# Designing a minibinder against the AbiEi antitoxin C-terminal domain

The target is an AbiEi antitoxin C-terminal domain-containing protein from Acinetobacter.

Target sequence: MDESIKRLLDAEWKNLAAGSVFSIQDFSVPLSKKQLLSFLSPYLDQGEVSRVVPNIYYKVKFSKLFNPPRALPPGLFDVLDAITRLTGETFQHSGGYCANRLGLSTQVPLYHVLHTNGRSRRFKLAGVDVVLRHTRDQRLLQYAGQRVGLAISALYYFGPNIVNFKIIKAIKNELSPEDYAKLLSADLPK

Starting binder: DEIIDISDLIQLAESLGGMLGFVYDFLKKLKEKDSKTVSLDKIKNNPKFREQFRFLMEFFSKNQ

Predicted starting complex, target first:
């Protein structure tokens, strides 16, 4: 590896915050996959970096939530965002999670299920399954990653036989006026 | 009483499937009010979230 490139890489690494989820795409220095892995190797060996899934890495963050401090698992949304930056894939949680997050359900999810325009696959995050399910139904991916998207996904989860005035009112209360307008113009279930 | 970074709680809540809508969104709303830190005792003893928080911490301890 060229010495000037190594110096730039060391600087970028030093500036990368603990808790960051990243891939080769997140470095401005031109790297091959082998060069990145070689650079990360000592950090992987010492536990300063972990591999979340192939090509996706986590700069380990320790937290005093615990005494003594313990390594936190990477954040799911940080993992998904890193995958999006690398591959262009989009992700939206299944409607059950979205309903729970909006306060419309008390059901506790046992694992994560997300719709994606990419390939179906699964991985573990801190012992919890993350299931990525391919969908051709673009309606389920509208505004993915945004609060409007949560509302859309929840409405598809409930369906027209369950959705009522209470649910609509609760959704309206959870969205800004701008986001509610986006919701009304979206491709919604009947 | 320990003062902790709210980002750590959010990160943990994202990952462990204990993301009841109230806990995650409560923490997100708390962070949006420019609060970078929070009293751990205040979170642990909040009657709305005490059981969900205890579940989250126990689940992480078992699945590390």
């Amino acid at each position: 590896m060229d010495e000037s490139i190594k110096r730039l890489l060391d600087a970028e690494w030093k500036n990368l915050a603990a808790g960051s989820v990243f891939s080769i795409q997140d470095f401005s220095v031109p790297l091959s996959k082998k060069q990145l892995l070689s650079f990360l190797s000592p950090y992987l060996d010492q536990g300063e970096v972990s591999r979340v899934v192939p090509n996706i890495y986590y700069k380990v963050k320790f937290s005093k939530l615990f005494n003594p401090p313990r390594a936190l698992p990477p954040g799911l949304f940080d993992v998904l965002d890193a995958i999006t930056r690398l591959t262009g894939e989009t992700f939206q949680h299944s409607g059950g999670y979205c309903a729970n997050r909006l306060g419309l359900s008390t059901q506790v999810p046992l694992y994560h299920v997300l719709h994606t325009n990419g390939r179906s696959r699964r991985f573990k995050l801190a012992g919890v399954d993350v299931v990525l399910r391919h969908t051709r139904d673009q309606r389920l991916l509208q505004y993915a990653g945004q609060r409007v998207g949560l509302a859309i996904s929840a409405l598809y989860y409930f369906g027209p036989n369950i959705v009522n005035f209470k649910i609509i009112k609760a959704i309206k209360n959870e969205l800004s006026p701008e986001d509610y307008a986006k919701l009304l113009s979206a491709d919604l279930p009947k | 009483d320990e003062i902790i970074d709210i980002s750590d709680l959010i990160q943990l809540a994202e990952s462990l499937g204990g993301m009841l809508g109230f806990v995650y969104d409560f923490l997100k709303k708390l962070k949006e009010k420019d609060s970078k830190t929070v009293s751990l005792d205040k979170i642990k003893n909040n009657p709305k979230f005490r059981e969900q928080f205890r579940f989250l911490m126990e689940f992480f301890s078992k699945n590390q």

All structures and outcomes below were computed from a structural model, so they are plausible but untested.

## Step 1: Glu2Gln

Each swap was made in the binder and judged against the template, the best design so far, initially the starting sequence. Glu2, in an N-terminal loop, had no steady contact with the target. With glutamine there, predicted binding was unchanged, and the template stayed. Gln2 found no partner either, suggesting that this negative charge mattered little.

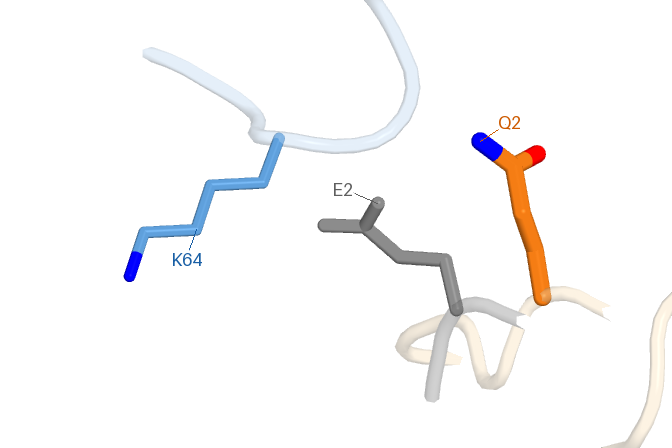
Glu2Gln near target Lys64, with the old side chain gray, the new one orange and the target blue. Here and below, any dashes link polar atoms that lie close in one sampled model; the discussion ignores those that don't recur across predictions.

## Step 2: Glu2Arg, Ser15Tyr, Phe60Ile

Beyond the unengaged Glu2, this step changed Ser15 in helix 1, which lay against target Pro73 and Leu125, and Phe60 in helix 4, which rested on target Phe66, Arg70 and Pro73.

The result was a predicted loss, and the swaps were dropped. Arg2 hydrogen-bonded to the backbone of target Leu65, and Tyr15 reached target Ala126 and Val128. Ile60, however, shifted to target Leu65 and Phe66, leaving Arg70 and Pro73. The new contacts may not have made up for losing a broad aromatic ring.

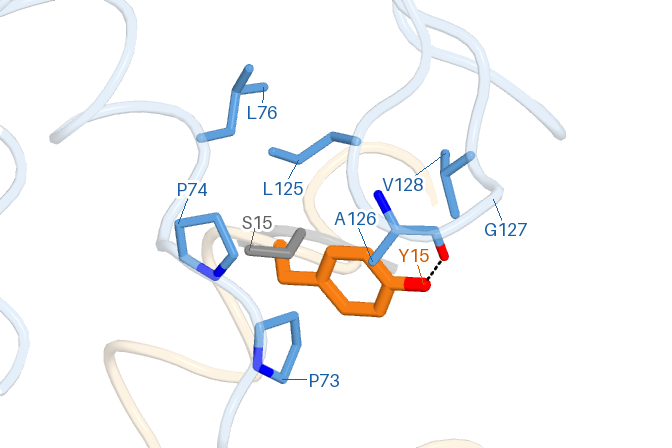
Ser15Tyr beside target Pro73, Leu125, Ala126 and Val128.

## Step 3: Asp8Leu, Ser15Val

Asp8, in helix 1, formed a salt bridge with target Lys61, hydrogen-bonded to Ser63 and touched Leu65 and Leu72. Ser15 sat on target Pro73 and Leu125.

Predicted binding was greatly reduced, and the template was retained. The variant could not be placed reliably on the target. Leucine cannot make aspartate's polar bonds, and branched valine may fit poorly in a tight helical site, so either could have been responsible.

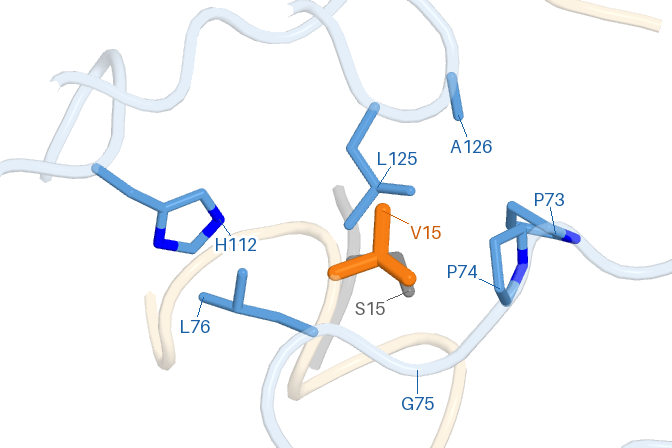
Ser15Val, laid onto the template's pose, near target Pro73, Leu125 and Ala126.

## Step 4: Ile3Thr, Gln11Met

Ile3, in the first strand, had no regular partner. Gln11, in helix 1, lay on target Leu72 and hydrogen-bonded to Tyr58 and the Pro73 backbone.

The pair was predicted to be neutral and was not adopted. Thr3 stayed unengaged, while Met11 nestled against target Gly19, Tyr58, Lys61 and Leu72. Wider packing probably offset the missing hydrogen bonds.

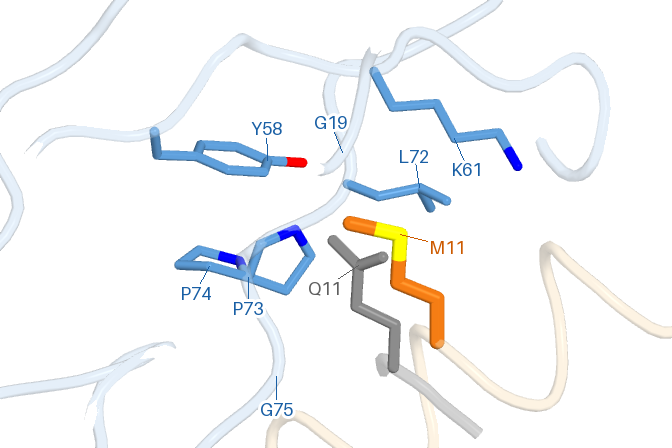
Gln11Met among target Gly19, Tyr58, Lys61 and Leu72.

## Step 5: Glu2Arg, Leu9Tyr, Tyr24Phe

Glu2 was free of the target, Leu9 in helix 1 touched target Leu65, and Tyr24 in helix 2 leaned on target Phe77 and Arg101.

These swaps reduced predicted binding and were discarded. Arg2 made no lasting contact, and Tyr9 and Phe24 kept their predecessors' partners. Binder Leu20 left target Val108, but that had also happened in the neutral step 1, so the contacts did not explain the loss.

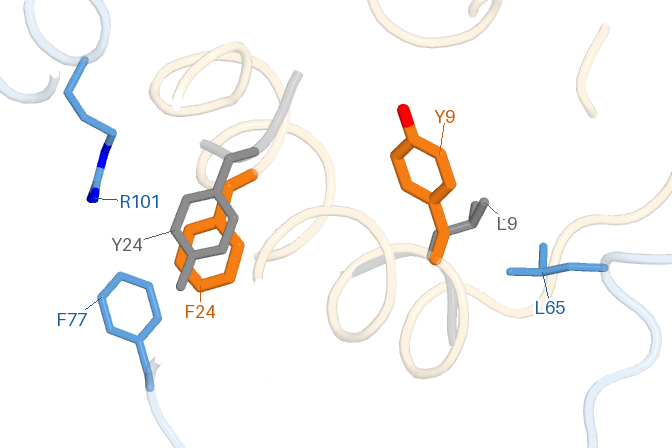
Tyr24Phe and Leu9Tyr with target Phe77, Arg101 and Leu65.

## Step 6: Asp25His

Asp25, in helix 2, made salt bridges with target Arg101 and Arg147. Histidine left predicted binding about level, so aspartate stayed. His25 only grazed target Arg101 and Glu174, while binder Tyr24 gained a hydrogen bond to Arg101. That bond may have compensated, or the salt bridges may have been worth little, as is common where water competes for the charges.

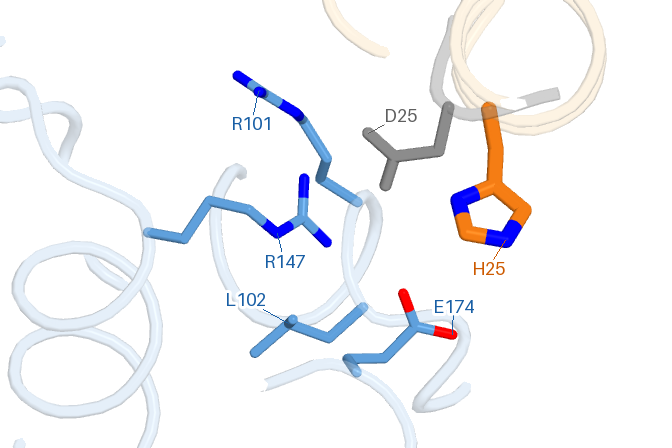
Asp25His near target Arg101, Arg147 and Glu174.

## Step 7: Glu2Arg, Glu14Lys, Met19Glu

Glu14, in helix 1, touched target Gly75 and Phe77 and hydrogen-bonded to the backbone of Leu76 and Phe77, but sat near the like charge of Asp78. Met19, in the following loop, lay on target Tyr97. Glu2 had no partner.

The combination was predicted to be deleterious and was set aside. Lys14 formed a salt bridge with target Asp78 but gave up the glutamate's packing and side-chain hydrogen bonds. Arg2 bonded to the backbone of target Lys64, and binder Gln11 lost its bond to target Tyr58. Glu19 lay against target Phe77 and Tyr97, where shielding a charge from water may have been costly.

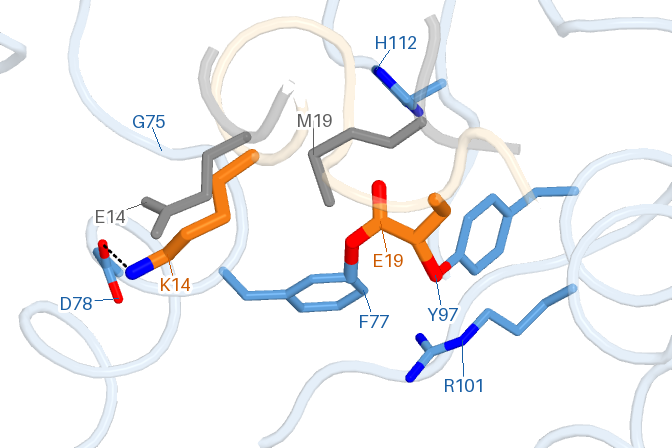
Met19Glu and Glu14Lys near target Phe77, Asp78 and Tyr97, with the old binder laid onto the new pose.

## Step 8: Glu14His, Ser15Ala, Gln64Glu

Glu14 engaged the target from Gly75 to Phe77, and Ser15 met target Pro73 and Leu125. The C-terminal Gln64 lay along target Arg70 and hydrogen-bonded to it.

A predicted loss followed, leaving the template in place. The model gave no dependable binding arrangement, so the cause could not be traced to any one swap.

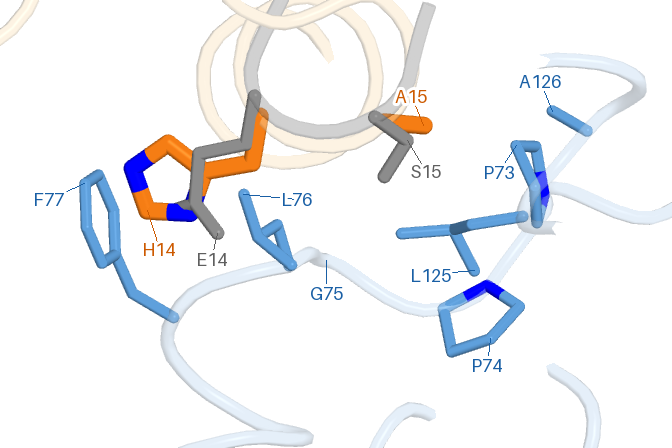
Glu14His and Ser15Ala beside target Pro73, Gly75, Leu76 and Phe77.

## Step 9: Glu14Asn, Gly21Pro

Glu14 held the backbone of target Leu76 and Phe77, close to Asp78. Gly21, at the start of helix 2, made a backbone hydrogen bond to target Asn100.

Predicted binding improved, and this variant became the template. Asn14 kept the glutamate's contacts, added a backbone-to-backbone bond with target Leu76 and hydrogen-bonded to Asp78. Pro21 merely brushed target Asn100, while binder Gly17 gained a bond to target Tyr97.

Unlike lysine, asparagine removed the repulsion while preserving the local bonds, which may have helped. Proline may also have stiffened the start of its helix. Neither swap was tested alone.

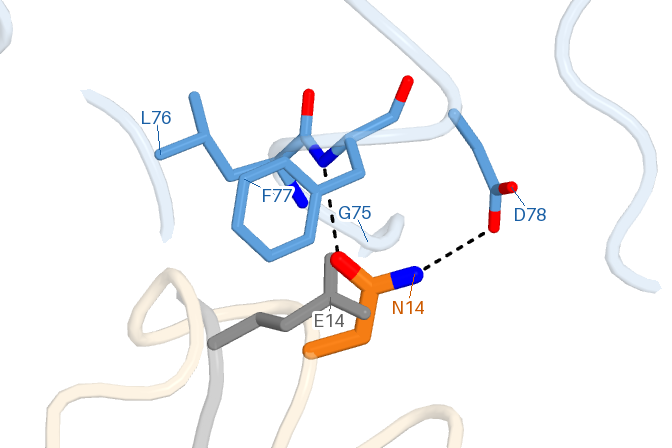
Glu14Asn with target Gly75, Leu76, Phe77 and Asp78.

## Step 10: Phe55Met, Lys62Gln

Both positions were in helix 4, where Phe55 now touched target Val108 and Lys62 had no steady partner. No predicted gain or loss emerged, and the template stood. Neither new residue held a contact, suggesting that the phenylalanine's touch on Val108 contributed little.

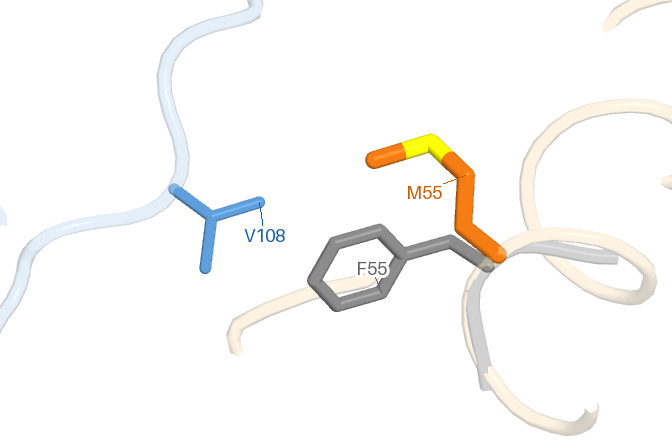
Phe55Met near target Val108.

## Step 11: Ser15Ala, Asp41Ser

Ser15 now rested only on target Pro73, and Asp41 in helix 3 was uninvolved. Predicted binding was unchanged, so neither swap was kept. Ala15 still met Pro73, and Ser41 touched nothing steadily. The serine hydroxyl therefore seemed dispensable, which made Ser15Ala a less likely cause of the loss in step 8.

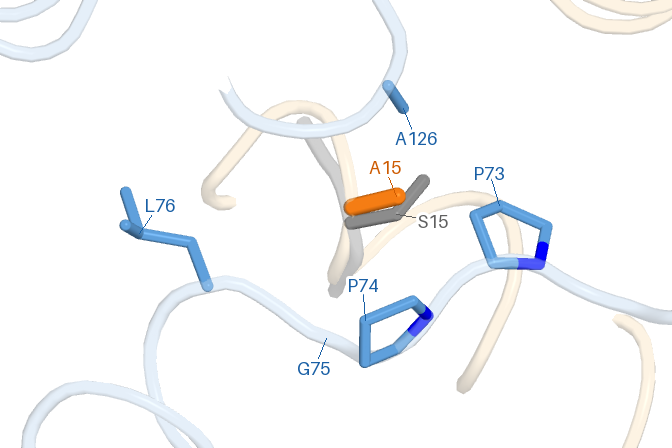
Ser15Ala beside target Pro73, Gly75 and Ala126.

## Step 12: Gly17Tyr, Met19Leu

In the loop after helix 1, the Gly17 backbone hydrogen-bonded to target Tyr97. Met19 now reached target Tyr97, Val108, Pro109 and His112, with a backbone bond to Asn100.

The pair brought a predicted loss and was rejected. Tyr17 made extensive contacts with target Leu76, Phe77, His93, Tyr97 and Arg101, but Leu19 retained only Val108 and Pro109. Leucine may have lacked methionine's reach, or the loop may have needed glycine's flexibility.

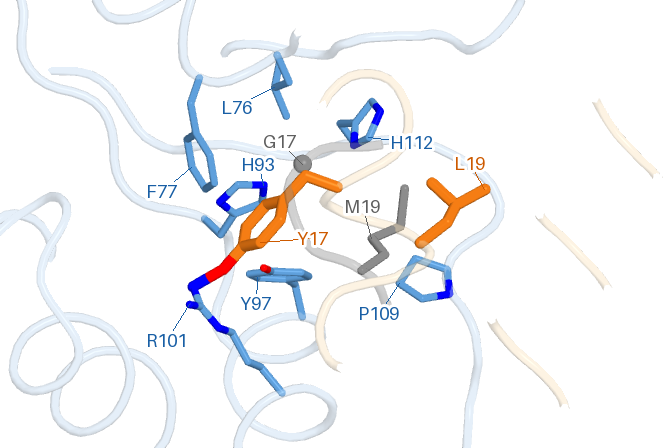
Gly17Tyr and Met19Leu among target Phe77, Tyr97, Arg101, Pro109 and His112.

## Step 13: Asn14Thr, Leu16Tyr, Leu20Tyr

Asn14 was hydrogen-bonded to target Leu76, Phe77 and Asp78. Leu16, ending helix 1, skimmed target His112 and Val128, and Leu20 in the loop skimmed Val108.

Predicted binding was reduced, and the template remained. Thr14 lost the side-chain hydrogen bonds, Tyr16 met target Ala126, and Tyr20 hardly touched Val108. Binder Met19 came away from target Tyr97 and Pro109, and Gly17 lost its bond to Tyr97, so the larger rings may have displaced the loop.

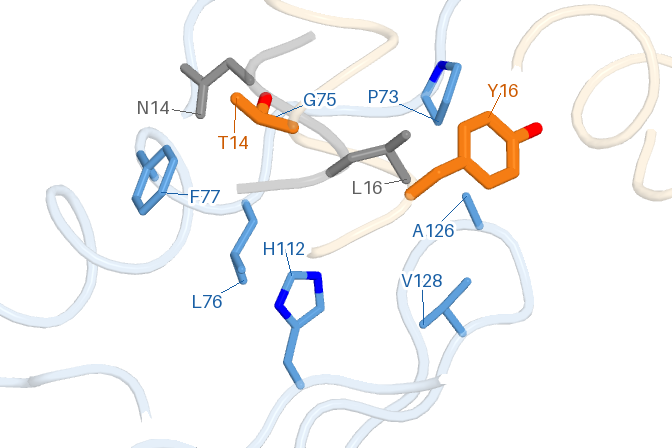
Asn14Thr and Leu16Tyr near target Leu76, Phe77, His112 and Ala126.

## Step 14: Ile4Leu

Ile4, in the first strand, lay against target Leu65. Leucine was predicted to be beneficial and entered the template. Leu4 touched the same residue, so no new partner accounted for the gain. Moving the branch one carbon farther from the backbone perhaps gave a better hydrophobic fit.

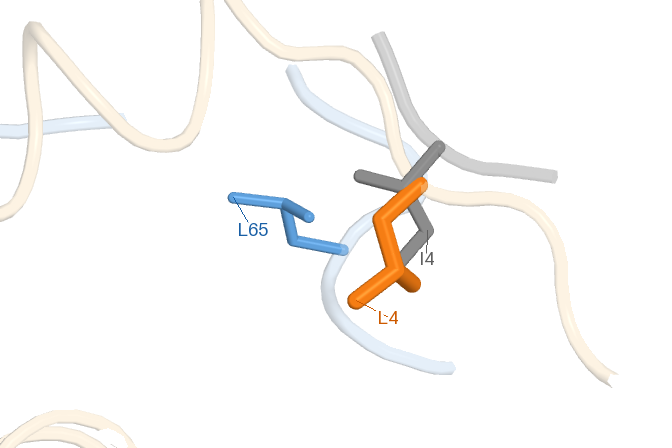
Ile4Leu against target Leu65.

## Step 15: Met19Phe, Tyr24Met

Met19 contacted target Tyr97, Asn100, Val108, Pro109 and His112, and Tyr24 rested on target Phe77.

The predicted loss was large, and both swaps were dropped. Phe19 kept most of those partners but lost Asn100, including the backbone bond, while Met24 had no stable contact. Binder Asn14 shed its side-chain hydrogen bonds, and binder Lys28 came near the like charge of target Arg101. A rigid ring at 19, the missing ring at 24, or both may have shifted the binder.

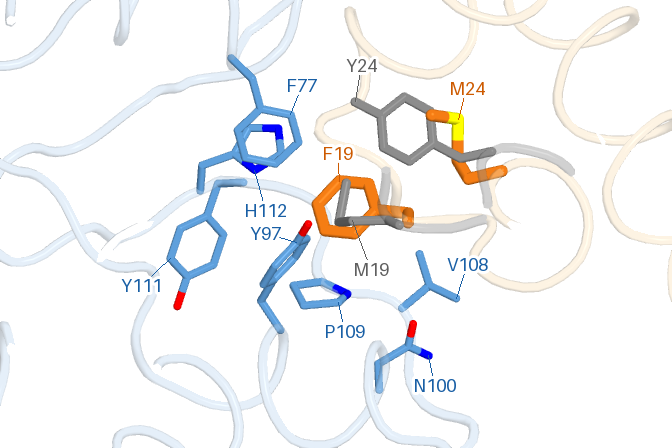
Met19Phe and Tyr24Met with target Phe77, Tyr97, Asn100 and His112.

## Step 16: Ala13Ile, Phe49Val, Phe55Trp

Ala13 in helix 1 and Phe49 in helix 4 had no steady target contacts, while Phe55 touched target Val108.

Together they gave a predicted gain and were carried into the template. Trp55 stayed on Val108, and Ile13 and Val49 remained unengaged. Binder Leu12 added packing on target Leu65 and Leu72, and the Gly17 backbone bonded to target Arg101, although Asn14 lost some of its hold. Repacking within the binder may have reseated helix 1, but no single swap could be credited.

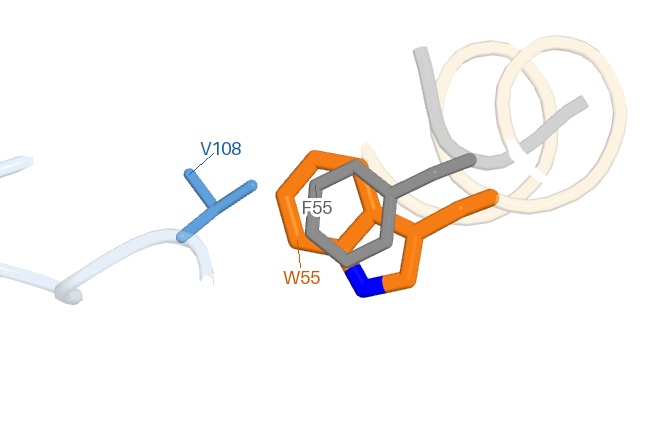
Phe55Trp against target Val108.

## Step 17: Lys44Glu

Lys44, in helix 3, lay away from the target. Reversing its charge was predicted to be neutral, and lysine was kept. Glu44 also had no partner, so this position was probably too remote to matter.

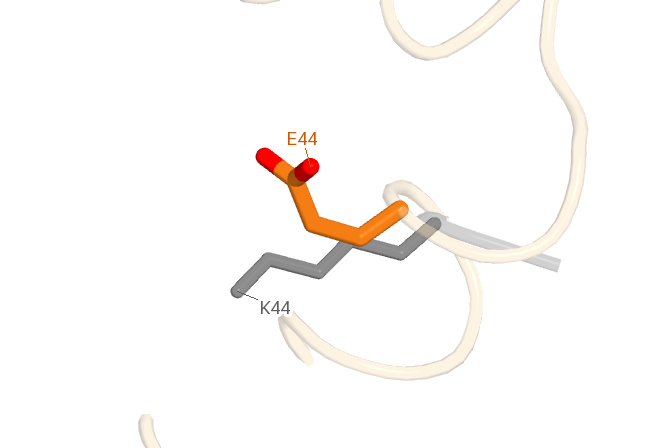
Lys44Glu, with no target residue close enough to be drawn.

## Step 18: Leu16Arg, Met19Tyr, Trp55Phe

Leu16 lightly touched target His112, Ala126 and Val128. Met19 spanned target Tyr97, Asn100, Val108, Pro109 and His112, and Trp55 lay on Val108.

Predicted binding was sharply reduced, and the template held. Arg16 met target Val128, Tyr19 kept only Tyr97 and Val108, and Phe55 had no lasting contact. Binder Gly17 and Leu20 also lost target Arg101 and Val108, respectively. Poor seating of the loop was again a plausible cause, perhaps worsened by a charge beside hydrophobic Val128.

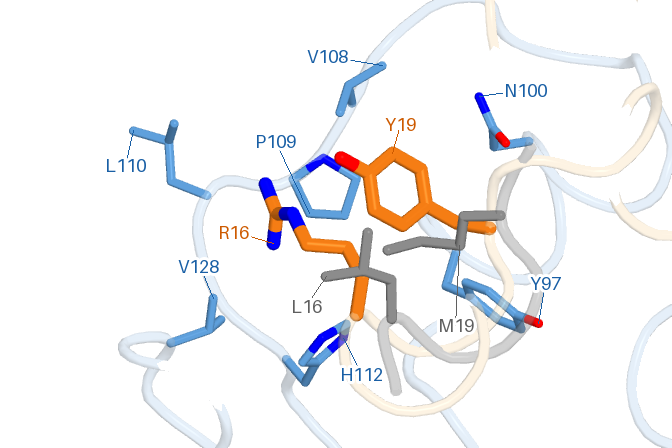
Met19Tyr and Leu16Arg near target Tyr97, Val108, His112 and Val128.

## The final design

The best design was the template from step 16, carrying Ile4Leu, Ala13Ile, Glu14Asn, Gly21Pro, Phe49Val and Phe55Trp. Its predicted binding was greatly improved over the start, and its interface was modelled with confidence.

Final binder: DEILDISDLIQLINSLGGMLPFVYDFLKKLKEKDSKTVSLDKIKNNPKVREQFRWLMEFFSKNQ

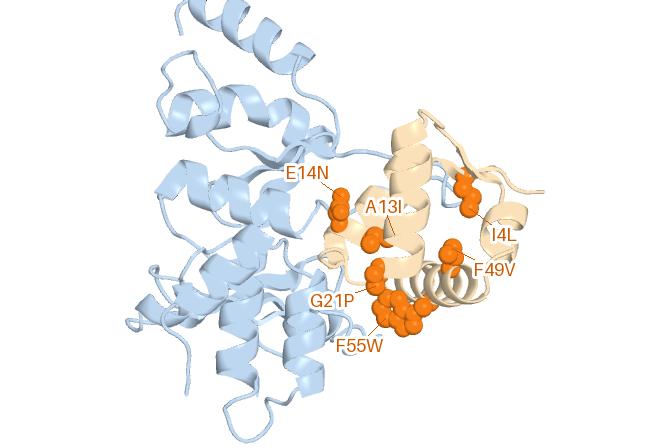
The final complex, with the target pale blue, the binder pale orange and the side chains that differ from the start as orange spheres.

## What this target wants from a binder

The predictions favored hydrophobic cover over target Leu65, Phe66, Leu72 and Pro73, supplied by binder Leu4, Leu9, Leu12, Met57 and Phe60. Leucine at 4 was the only gain traced to one swap. Beside this patch, binder Asp8 paired with target Lys61 and Ser63, and position 11 accepted glutamine or methionine. A small serine or alanine suited position 15. Neutral asparagine was favored at 14, near target Asp78, though only its backbone bond to Leu76 persisted in the final model.

At the second patch, the predictions favored binder Gly17 bonding to target Tyr97 and Arg101, and a long, flexible Met19 reaching Asn100, Val108, Pro109 and His112. Binder Leu20 and Trp55 also covered Val108, and proline at 21 accompanied a predicted gain.

They argued against replacing Met19, Asp8 or Phe60, enlarging positions 15 to 17, or removing the ring at 24, although all these swaps were tried only in combinations. Removing the charge at binder position 25, or reversing it at 44, made little predicted difference. Overall, the model favored preserving the fit of helix 1 and its following loop over adding isolated salt bridges or bulky contacts.